The starting design is a 64-residue minibinder, an N-terminal loop followed by two helices, that lies against RNA 2',3'-cyclic phosphodiesterase from the Bacteroidota/Chlorobiota group. All structures and binding effects described here are computed rather than measured.

Target sequence: MIRLFTAVQLPDHIREAIPIPDSSGIKTVSEENLHITLRYLGEIRRERVQELRNALRTVSFNPFAATAAGTGCFPNRRNPAVLWVGVEPAGQIEALFYRIEDALNPLGYGPEKRRFHPHITVARPRPRAKKAAIDFLDQYSDFSAGEFAIDEFVLYESILRREGPEYRMVEVYGGG

Starting binder sequence: EEFFMPREEQKEFFRDELAEARRELREALRRGASTEEVLLLMNDIISYQALHREYMREYRRRNR

Folding the sequences together gives this model.
């Protein structure tokens, strides 16, 4: 089994600008691991990886501009299990997400039932760190970084380590 | 307003975070951590279990 997801990489200047909480009990995403999550696939049988890569190669899209802006959490402020920075405008990222879903649907990776919400995960607070998590969300609620281009997406392998996930690029897919 | 993780990400989140929280508690018990630290770590586990139940209630509600 291999853990896979699709994502958009961030340029270095955007990664460097993303606020990261620094509080006890909050596990952070390293700067190099920051990304915009697209379709999360979960655990996939290794023999199916090549068909998945072939399907993703058929995805086409036109490059577009986006901005990292605002903060939020999953599922809600009562239970801030994941802290994220938002991505605006959502429309073209959503379109890319749905094109990926369409390419994967014939392989049995049916559409996600929950609404896609563009985001950059920055931290995973332990429940005991709820106050610090909420403080971070409020402190950076008006955060905005400069515009950047989205002209490719990546298939990543995620490997769980004691110090956090390690992301390995499997393949890069260009727009254009 | 509630923003739930995608179903596959949710499954792996609870598996991974709960396992890590349990490992942390076991390590704290081995080194003889204070009662206060042990109770905080136990509360993390209880809170993840409660959040997982909330996710399952929401999932079932939307799929009825």

The binder's loop rests Phe3 and Met5 on target Phe74. Its first helix sets Phe13 against target Ala81, Val82 and Arg124, and offers a row of acidic side chains to target Arg3, Lys27, Arg126 and Arg128. The second helix covers the target loops around Pro75 and Pro127. Each variant is made from, and compared with, the parent sequence, meaning the best design so far.

## Variant 1: E12D and D44E

Binder Glu12 forms a salt bridge with target Arg3 and a hydrogen bond with Tyr40, while binder Asp44 touches target Pro127 and pairs with Arg128. With the first acid shortened and the second lengthened, computed binding goes up.

Asp12 keeps both partners, although it sits near the like charge of target Glu43. Glu44 retains the salt bridge and lies against target Arg126. The new lengths may fit these basic sites better, but neither change is tested alone. Both substitutions are carried forward.

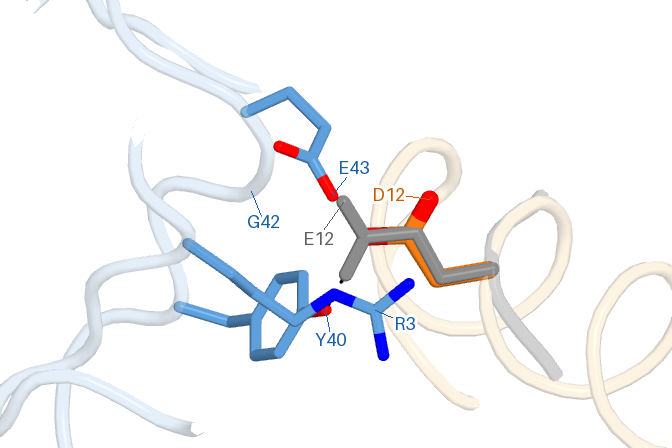
E12D, with the old side chain in gray, the new one in orange, and target Arg3, Tyr40, Gly42 and Glu43 in blue. Each close-up shows one of several predicted models, with close polar atoms joined by dashes; a bond that most other predictions lack is treated as absent in the text.

## Variant 2: F4H

Phe4, in the binder's loop, leans on target Pro75. Predicted binding is essentially unchanged with histidine, and the parent sequence stays. His4 contacts target Arg114 instead, so one modest contact may simply replace another.

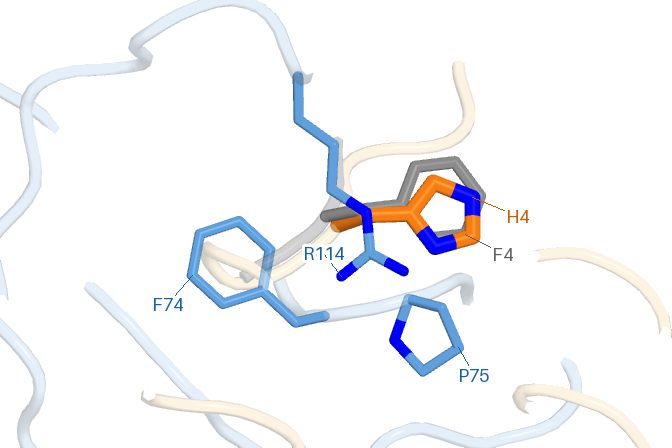
F4H beside target Phe74, Pro75 and Arg114.

## Variant 3: E8P and Y48D

Binder Glu8, early in the first helix, touches target Tyr40, and Tyr48 of the second helix covers target Pro127. The pair of substitutions is strongly disfavored by the calculation and is dropped.

The binder can no longer be placed reliably. Proline might disturb the helix, and aspartate offers little nonpolar surface to Pro127, but these possible costs cannot be separated.

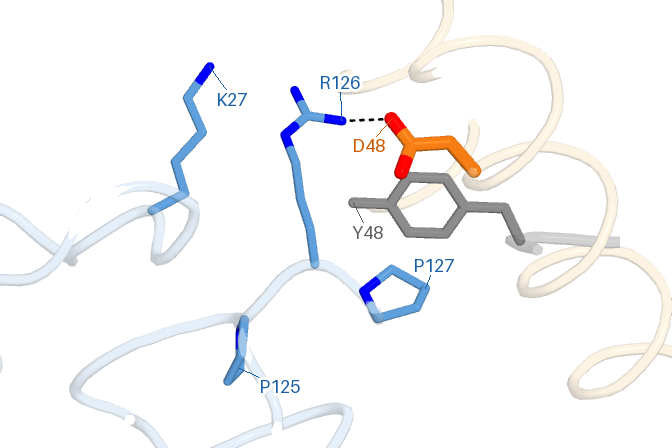
Y48D with target Lys27, Pro125, Arg126 and Pro127.

## Variant 4: F3L and E17G

Binder Phe3 sits against target Phe74 and His117, and binder Glu17 pairs with target Lys27. This variant is expected to be a weaker binder and is not kept.

The binder shifts on the target, with Leu3 moving to target Pro75 and Gly17 making no lasting contact. Lost aromatic packing, the missing salt bridge and glycine's low helix propensity could each contribute.

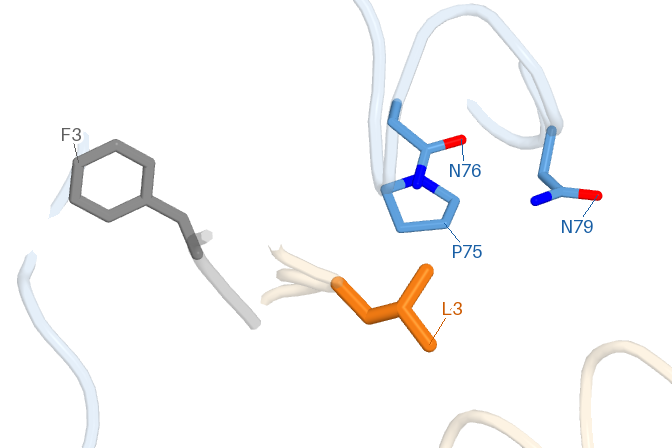
F3L near target Pro75, Asn76 and Asn79, with the old binder laid onto the new pose.

## Variant 5: E27D

Glu27, in the binder's first helix, makes a salt bridge with target Arg162. Shortening it leaves computed binding about level, so the parent sequence keeps glutamate. Asp27 reaches the same arginine, which suggests that either length serves.

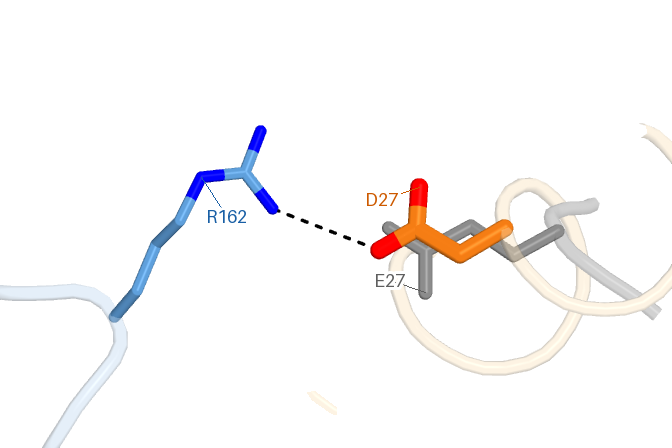
E27D next to target Arg162.

## Variant 6: D16R and E20W

Both substitutions fall in the first helix, where Asp16 pairs with target Arg3 and touches target Leu160, and Glu20 bridges target Lys27 and Arg126. Predicted binding is greatly reduced, and neither is retained.

No dependable model of the complex results. A likely cause is the removal of two acids facing a basic surface, compounded by a new positive charge and a bulky ring.

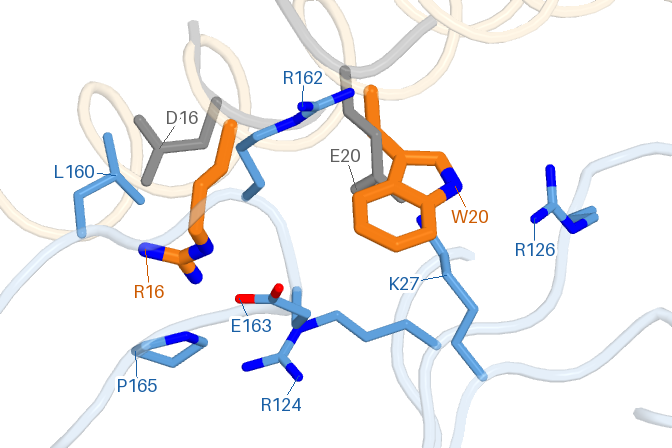
D16R and E20W among target residues including Lys27, Arg124, Arg126 and Leu160.

## Variant 7: E20Q and E44Y

Binder Glu20 pairs with target Lys27 and Arg126, and binder Glu44 with target Arg128. Replacing both with neutral residues is predicted to impair binding, and the parent sequence stands.

The binder's position becomes uncertain. Weaker attraction to this basic patch is a plausible explanation, though the share of each substitution is unknown.

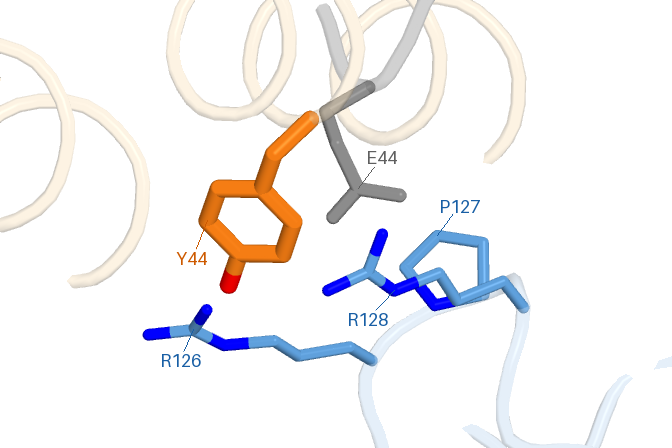
E44Y with target Arg126, Pro127 and Arg128.

## Variant 8: M5V

Met5 extends from the binder's loop to target Phe74 and Val82. With valine, computed binding goes down, so methionine stays.

Val5 reaches only Phe74. Binder Phe13 also loses target Ala81 and Val82, and binder Glu20 its salt bridge with target Lys27. The short, branched side chain appears to underfill the hydrophobic patch and loosen its surroundings.

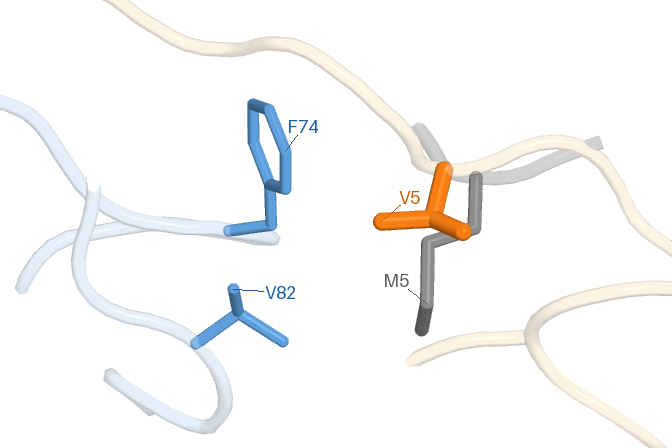
M5V beside target Phe74 and Val82.

## Variant 9: E8P and R15A

Binder Glu8 rests on target Tyr40, while binder Arg15 pairs with target Glu43 but lies close to the positive target Arg3. The calculation disfavors this combination, which is set aside.

The modelled placement is too uncertain to give new contacts. Both variants containing Pro8 fare worse, casting suspicion on proline in this helix, but each includes a second substitution.

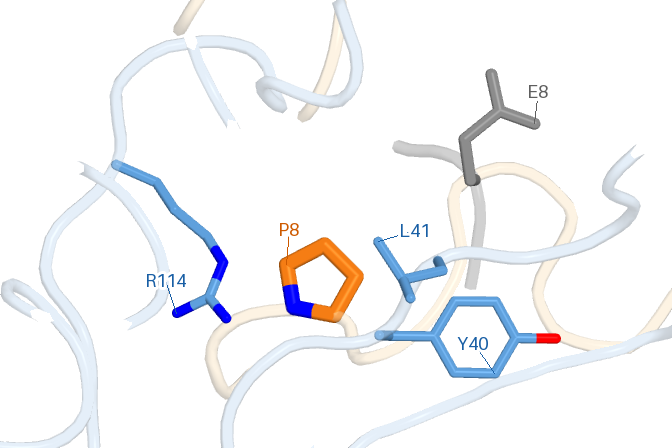
E8P near target Tyr40, Leu41 and Arg114, with the variant laid onto the earlier design's pose.

## Variant 10: E24S

Glu24 of the first helix forms a salt bridge with target Arg126. Serine makes little difference to predicted binding and is not adopted. It has no persistent target contact, so this bridge seems dispensable, perhaps because binder Glu20 also pairs with Arg126.

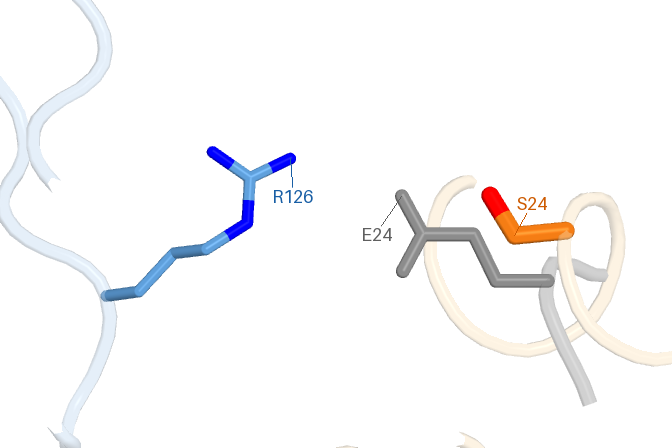
E24S next to target Arg126.

## Variant 11: D16K

This substitution reverses the charge of binder Asp16, which pairs with target Arg3 and touches Leu160. The result is expected to be a weaker binder and is discarded.

No well-defined binding arrangement emerges. Because only one residue changes, the loss traces to position 16, where lysine probably turns attraction to Arg3 into repulsion.

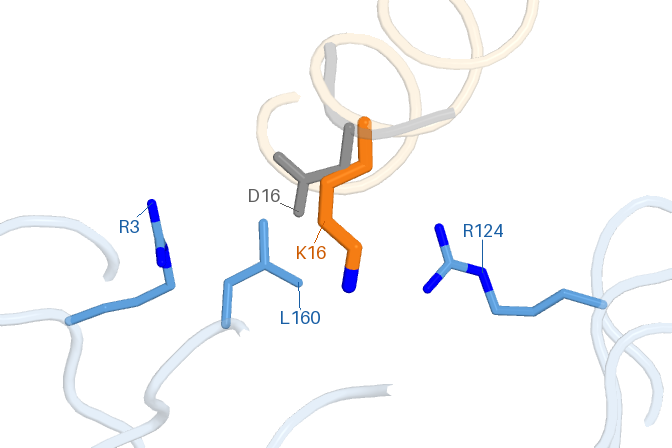
D16K with target Arg3, Arg124 and Leu160.

## Variant 12: D12Y

Binder Asp12 engages target Arg3 and Tyr40, close to the negative Glu43. Predicted binding is about the same with tyrosine, and aspartate remains in the parent sequence.

Tyr12 gives up the salt bridge but lies against target Arg3, Tyr40, Gly42 and Glu43, hydrogen bonding to the Glu43 backbone. Broader packing and relief of repulsion may offset the lost charge pair.

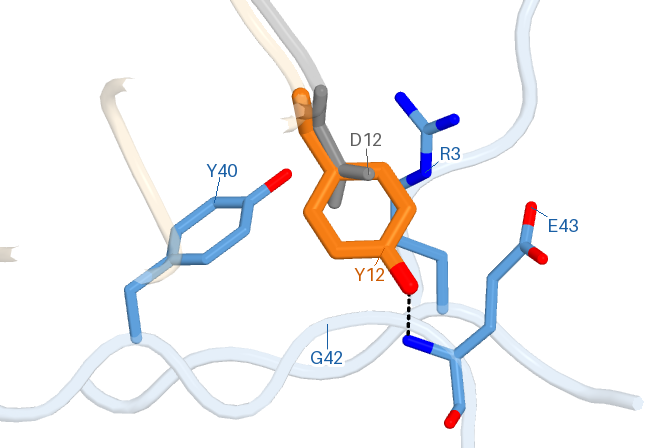
D12Y among target Arg3, Tyr40, Gly42 and Glu43.

## Variant 13: Q10M

Gln10, in the binder's first helix, has no consistent contact with the target. Methionine here is predicted to improve binding and joins the parent sequence.

Met10 has no steady partner in this model either, so the contacts do not explain the gain.

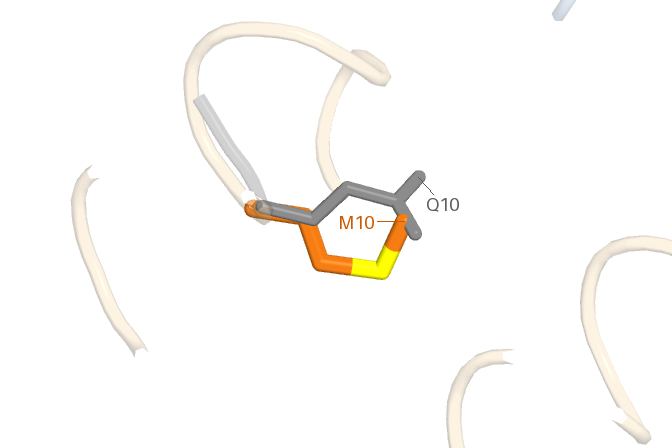
Q10M, with no target residue close enough to be drawn.

## Variant 14: A21V

Ala21 lies further along the same helix, also without a regular target contact. Valine is favored by the calculation and is carried forward.

Val21 only grazes target Arg126. Elsewhere, binder Leu40 meets target Arg128, and binder Glu44 gains target Pro127 and a hydrogen bond to the Arg128 backbone, while binder Glu20 and Tyr55 lose target Arg126 and Pro75, respectively. The benefit may come from a small resettling against this target loop.

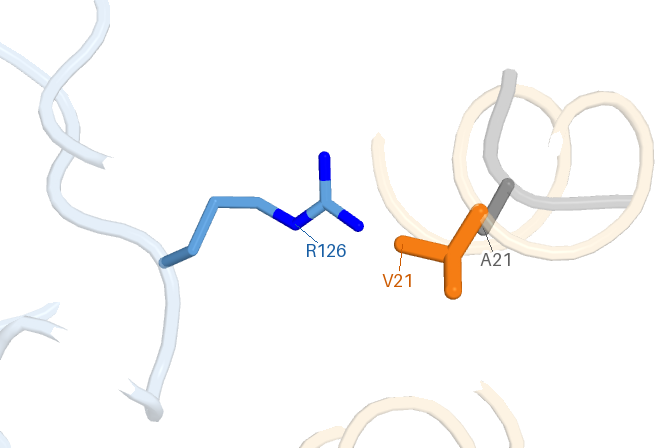
A21V beside target Arg126.

## Variant 15: P6E and Y48H

Pro6 ends the binder's loop against target Glu112, and binder Tyr48 covers target Pro127. Computed binding goes down sharply, and both substitutions are rejected.

Glu6 contacts target Tyr40, Glu112 and Arg114, bringing two acids together. His48 still touches Pro127, but binder Leu40 and Glu44 lose their packing with target Arg128 and Arg126, respectively. Repulsion, a more flexible loop and the smaller ring at position 48 are all possible causes.

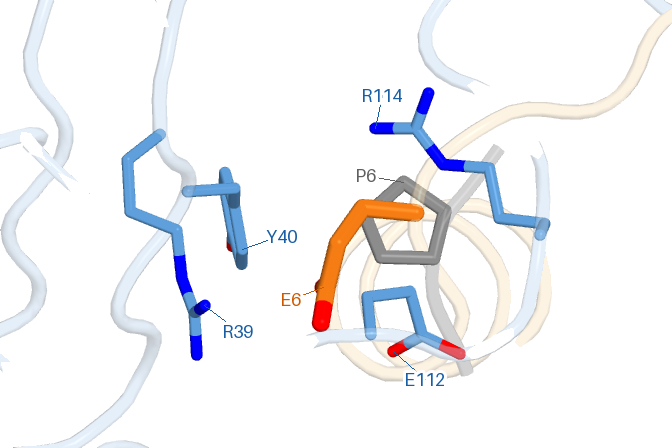
P6E with target Arg39, Tyr40, Glu112 and Arg114.

## Variant 16: E9Y and D16E

In the first helix, Glu9 touches target Tyr40, and Asp16 pairs with target Arg3 beside Leu160. Predicted binding is improved, and both substitutions enter the parent sequence.

Tyr9 stays on Tyr40 and adds a hydrogen bond to target Arg124, while Glu16 bridges both Arg3 and Arg124. Binder Glu17 also pairs with Arg124, and binder Glu20 regains target Arg126. The polar network around Arg124 probably underlies the gain, though neither substitution can be credited alone.

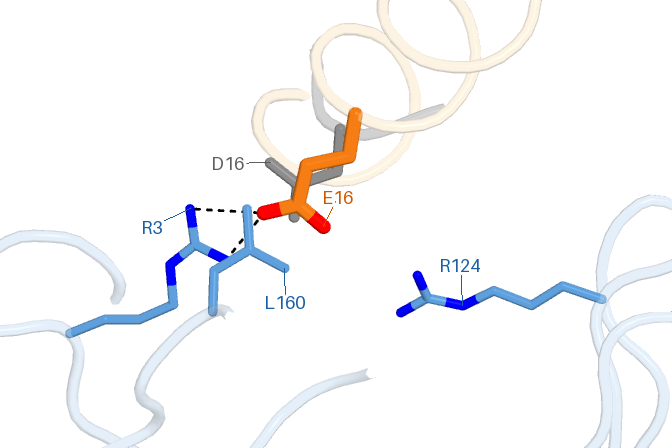
D16E with target Arg3, Arg124 and Leu160.

## Variant 17: P6H and F13W

Binder Pro6 now rests on target Arg114, and binder Phe13 on target Ala81, Val82 and Arg124. This variant is expected to be a much weaker binder and is not retained.

His6 hydrogen bonds to target Arg39 and touches Glu112. Trp13 keeps Ala81 and Val82 but loses Arg124. Binder Phe3 also leaves target Trp84 and His119, and binder Met10 leaves target Phe74, all contacts present in the parent sequence. Either the larger ring or the loss of proline could be unseating the loop.

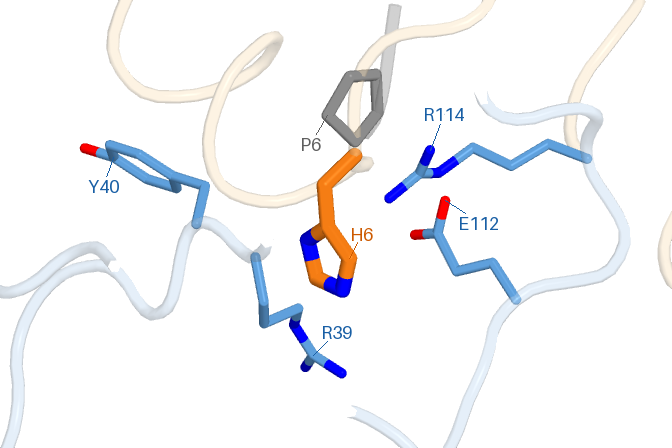
P6H near target Arg39, Tyr40, Glu112 and Arg114.

## Variant 18: M5F and E44D

Binder Met5 lies on target Phe74 and Val82, and binder Glu44 engages target Arg126, Pro127 and Arg128. Together the substitutions reduce predicted binding, so the parent sequence is kept.

Asp44 preserves the glutamate's contacts, and Phe5 adds target His119. However, binder Phe3 loses target Phe74, binder Asp12 its packing with target Tyr40, and binder Glu16 its bridge to target Arg124. The rigid ring may displace its neighbors, although a cost from the shorter acid cannot be excluded.

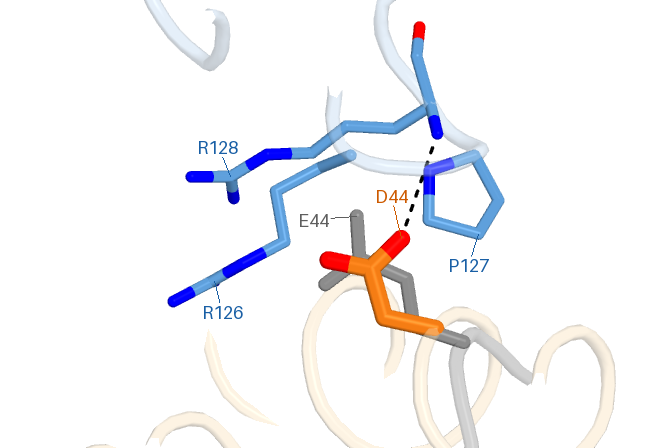
E44D beside target Arg126, Pro127 and Arg128.

## The final design

The best design overall is variant 16, which carries E9Y, Q10M, E12D, D16E, A21V and D44E. Its predicted binding is far better than that of the starting design, and its interface is modelled with confidence.

Final binder sequence: EEFFMPREYMKDFFREELAEVRRELREALRRGASTEEVLLLMNEIISYQALHREYMREYRRRNR

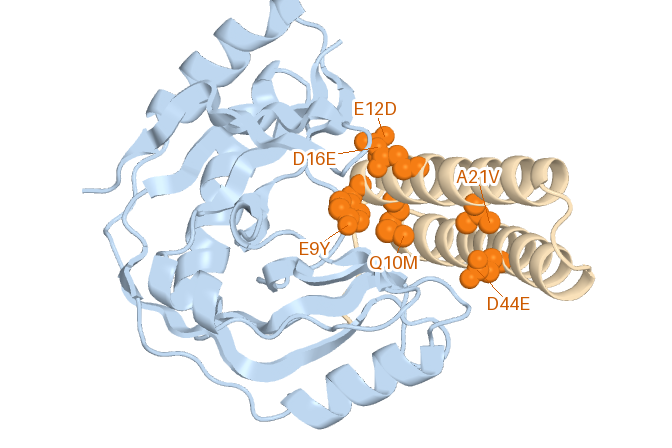
The whole final complex, with the target in pale blue, the binder in pale orange and the side chains that differ from the start as orange spheres.

## What this target wants from a binder

The predictions favor acids facing the target's basic residues. Binder Glu16, Glu17 and Glu20 span target Arg3, Arg124, Lys27 and Arg126, while binder Glu44 holds the target loop from Arg126 to Arg128. Tyrosine at binder position 9 is favored together with Glu16, both reaching Arg124.

Nonpolar packing supplies much of the rest. The best model has binder Phe3 among target Phe74, Trp84, His117 and His119, a flexible binder Met5 on target Phe74 and Val82, binder Phe13 on target Ala81 and Val82, and binder Tyr48 on target Pro127. Methionine at binder position 10 and valine at 21 each improve computed binding despite little direct contact. Binder positions 4, 12, 24 and 27 tolerate histidine, tyrosine, serine and aspartate, respectively.

The predictions argue most directly against a positive charge at binder position 16 and a short, branched residue at 5. On the less certain evidence of paired substitutions, they also discourage proline at 8, replacing Pro6, removing the acids at 17, 20 and 44, shrinking the aromatics at 3 and 48, and adding bulk at 5 and 13.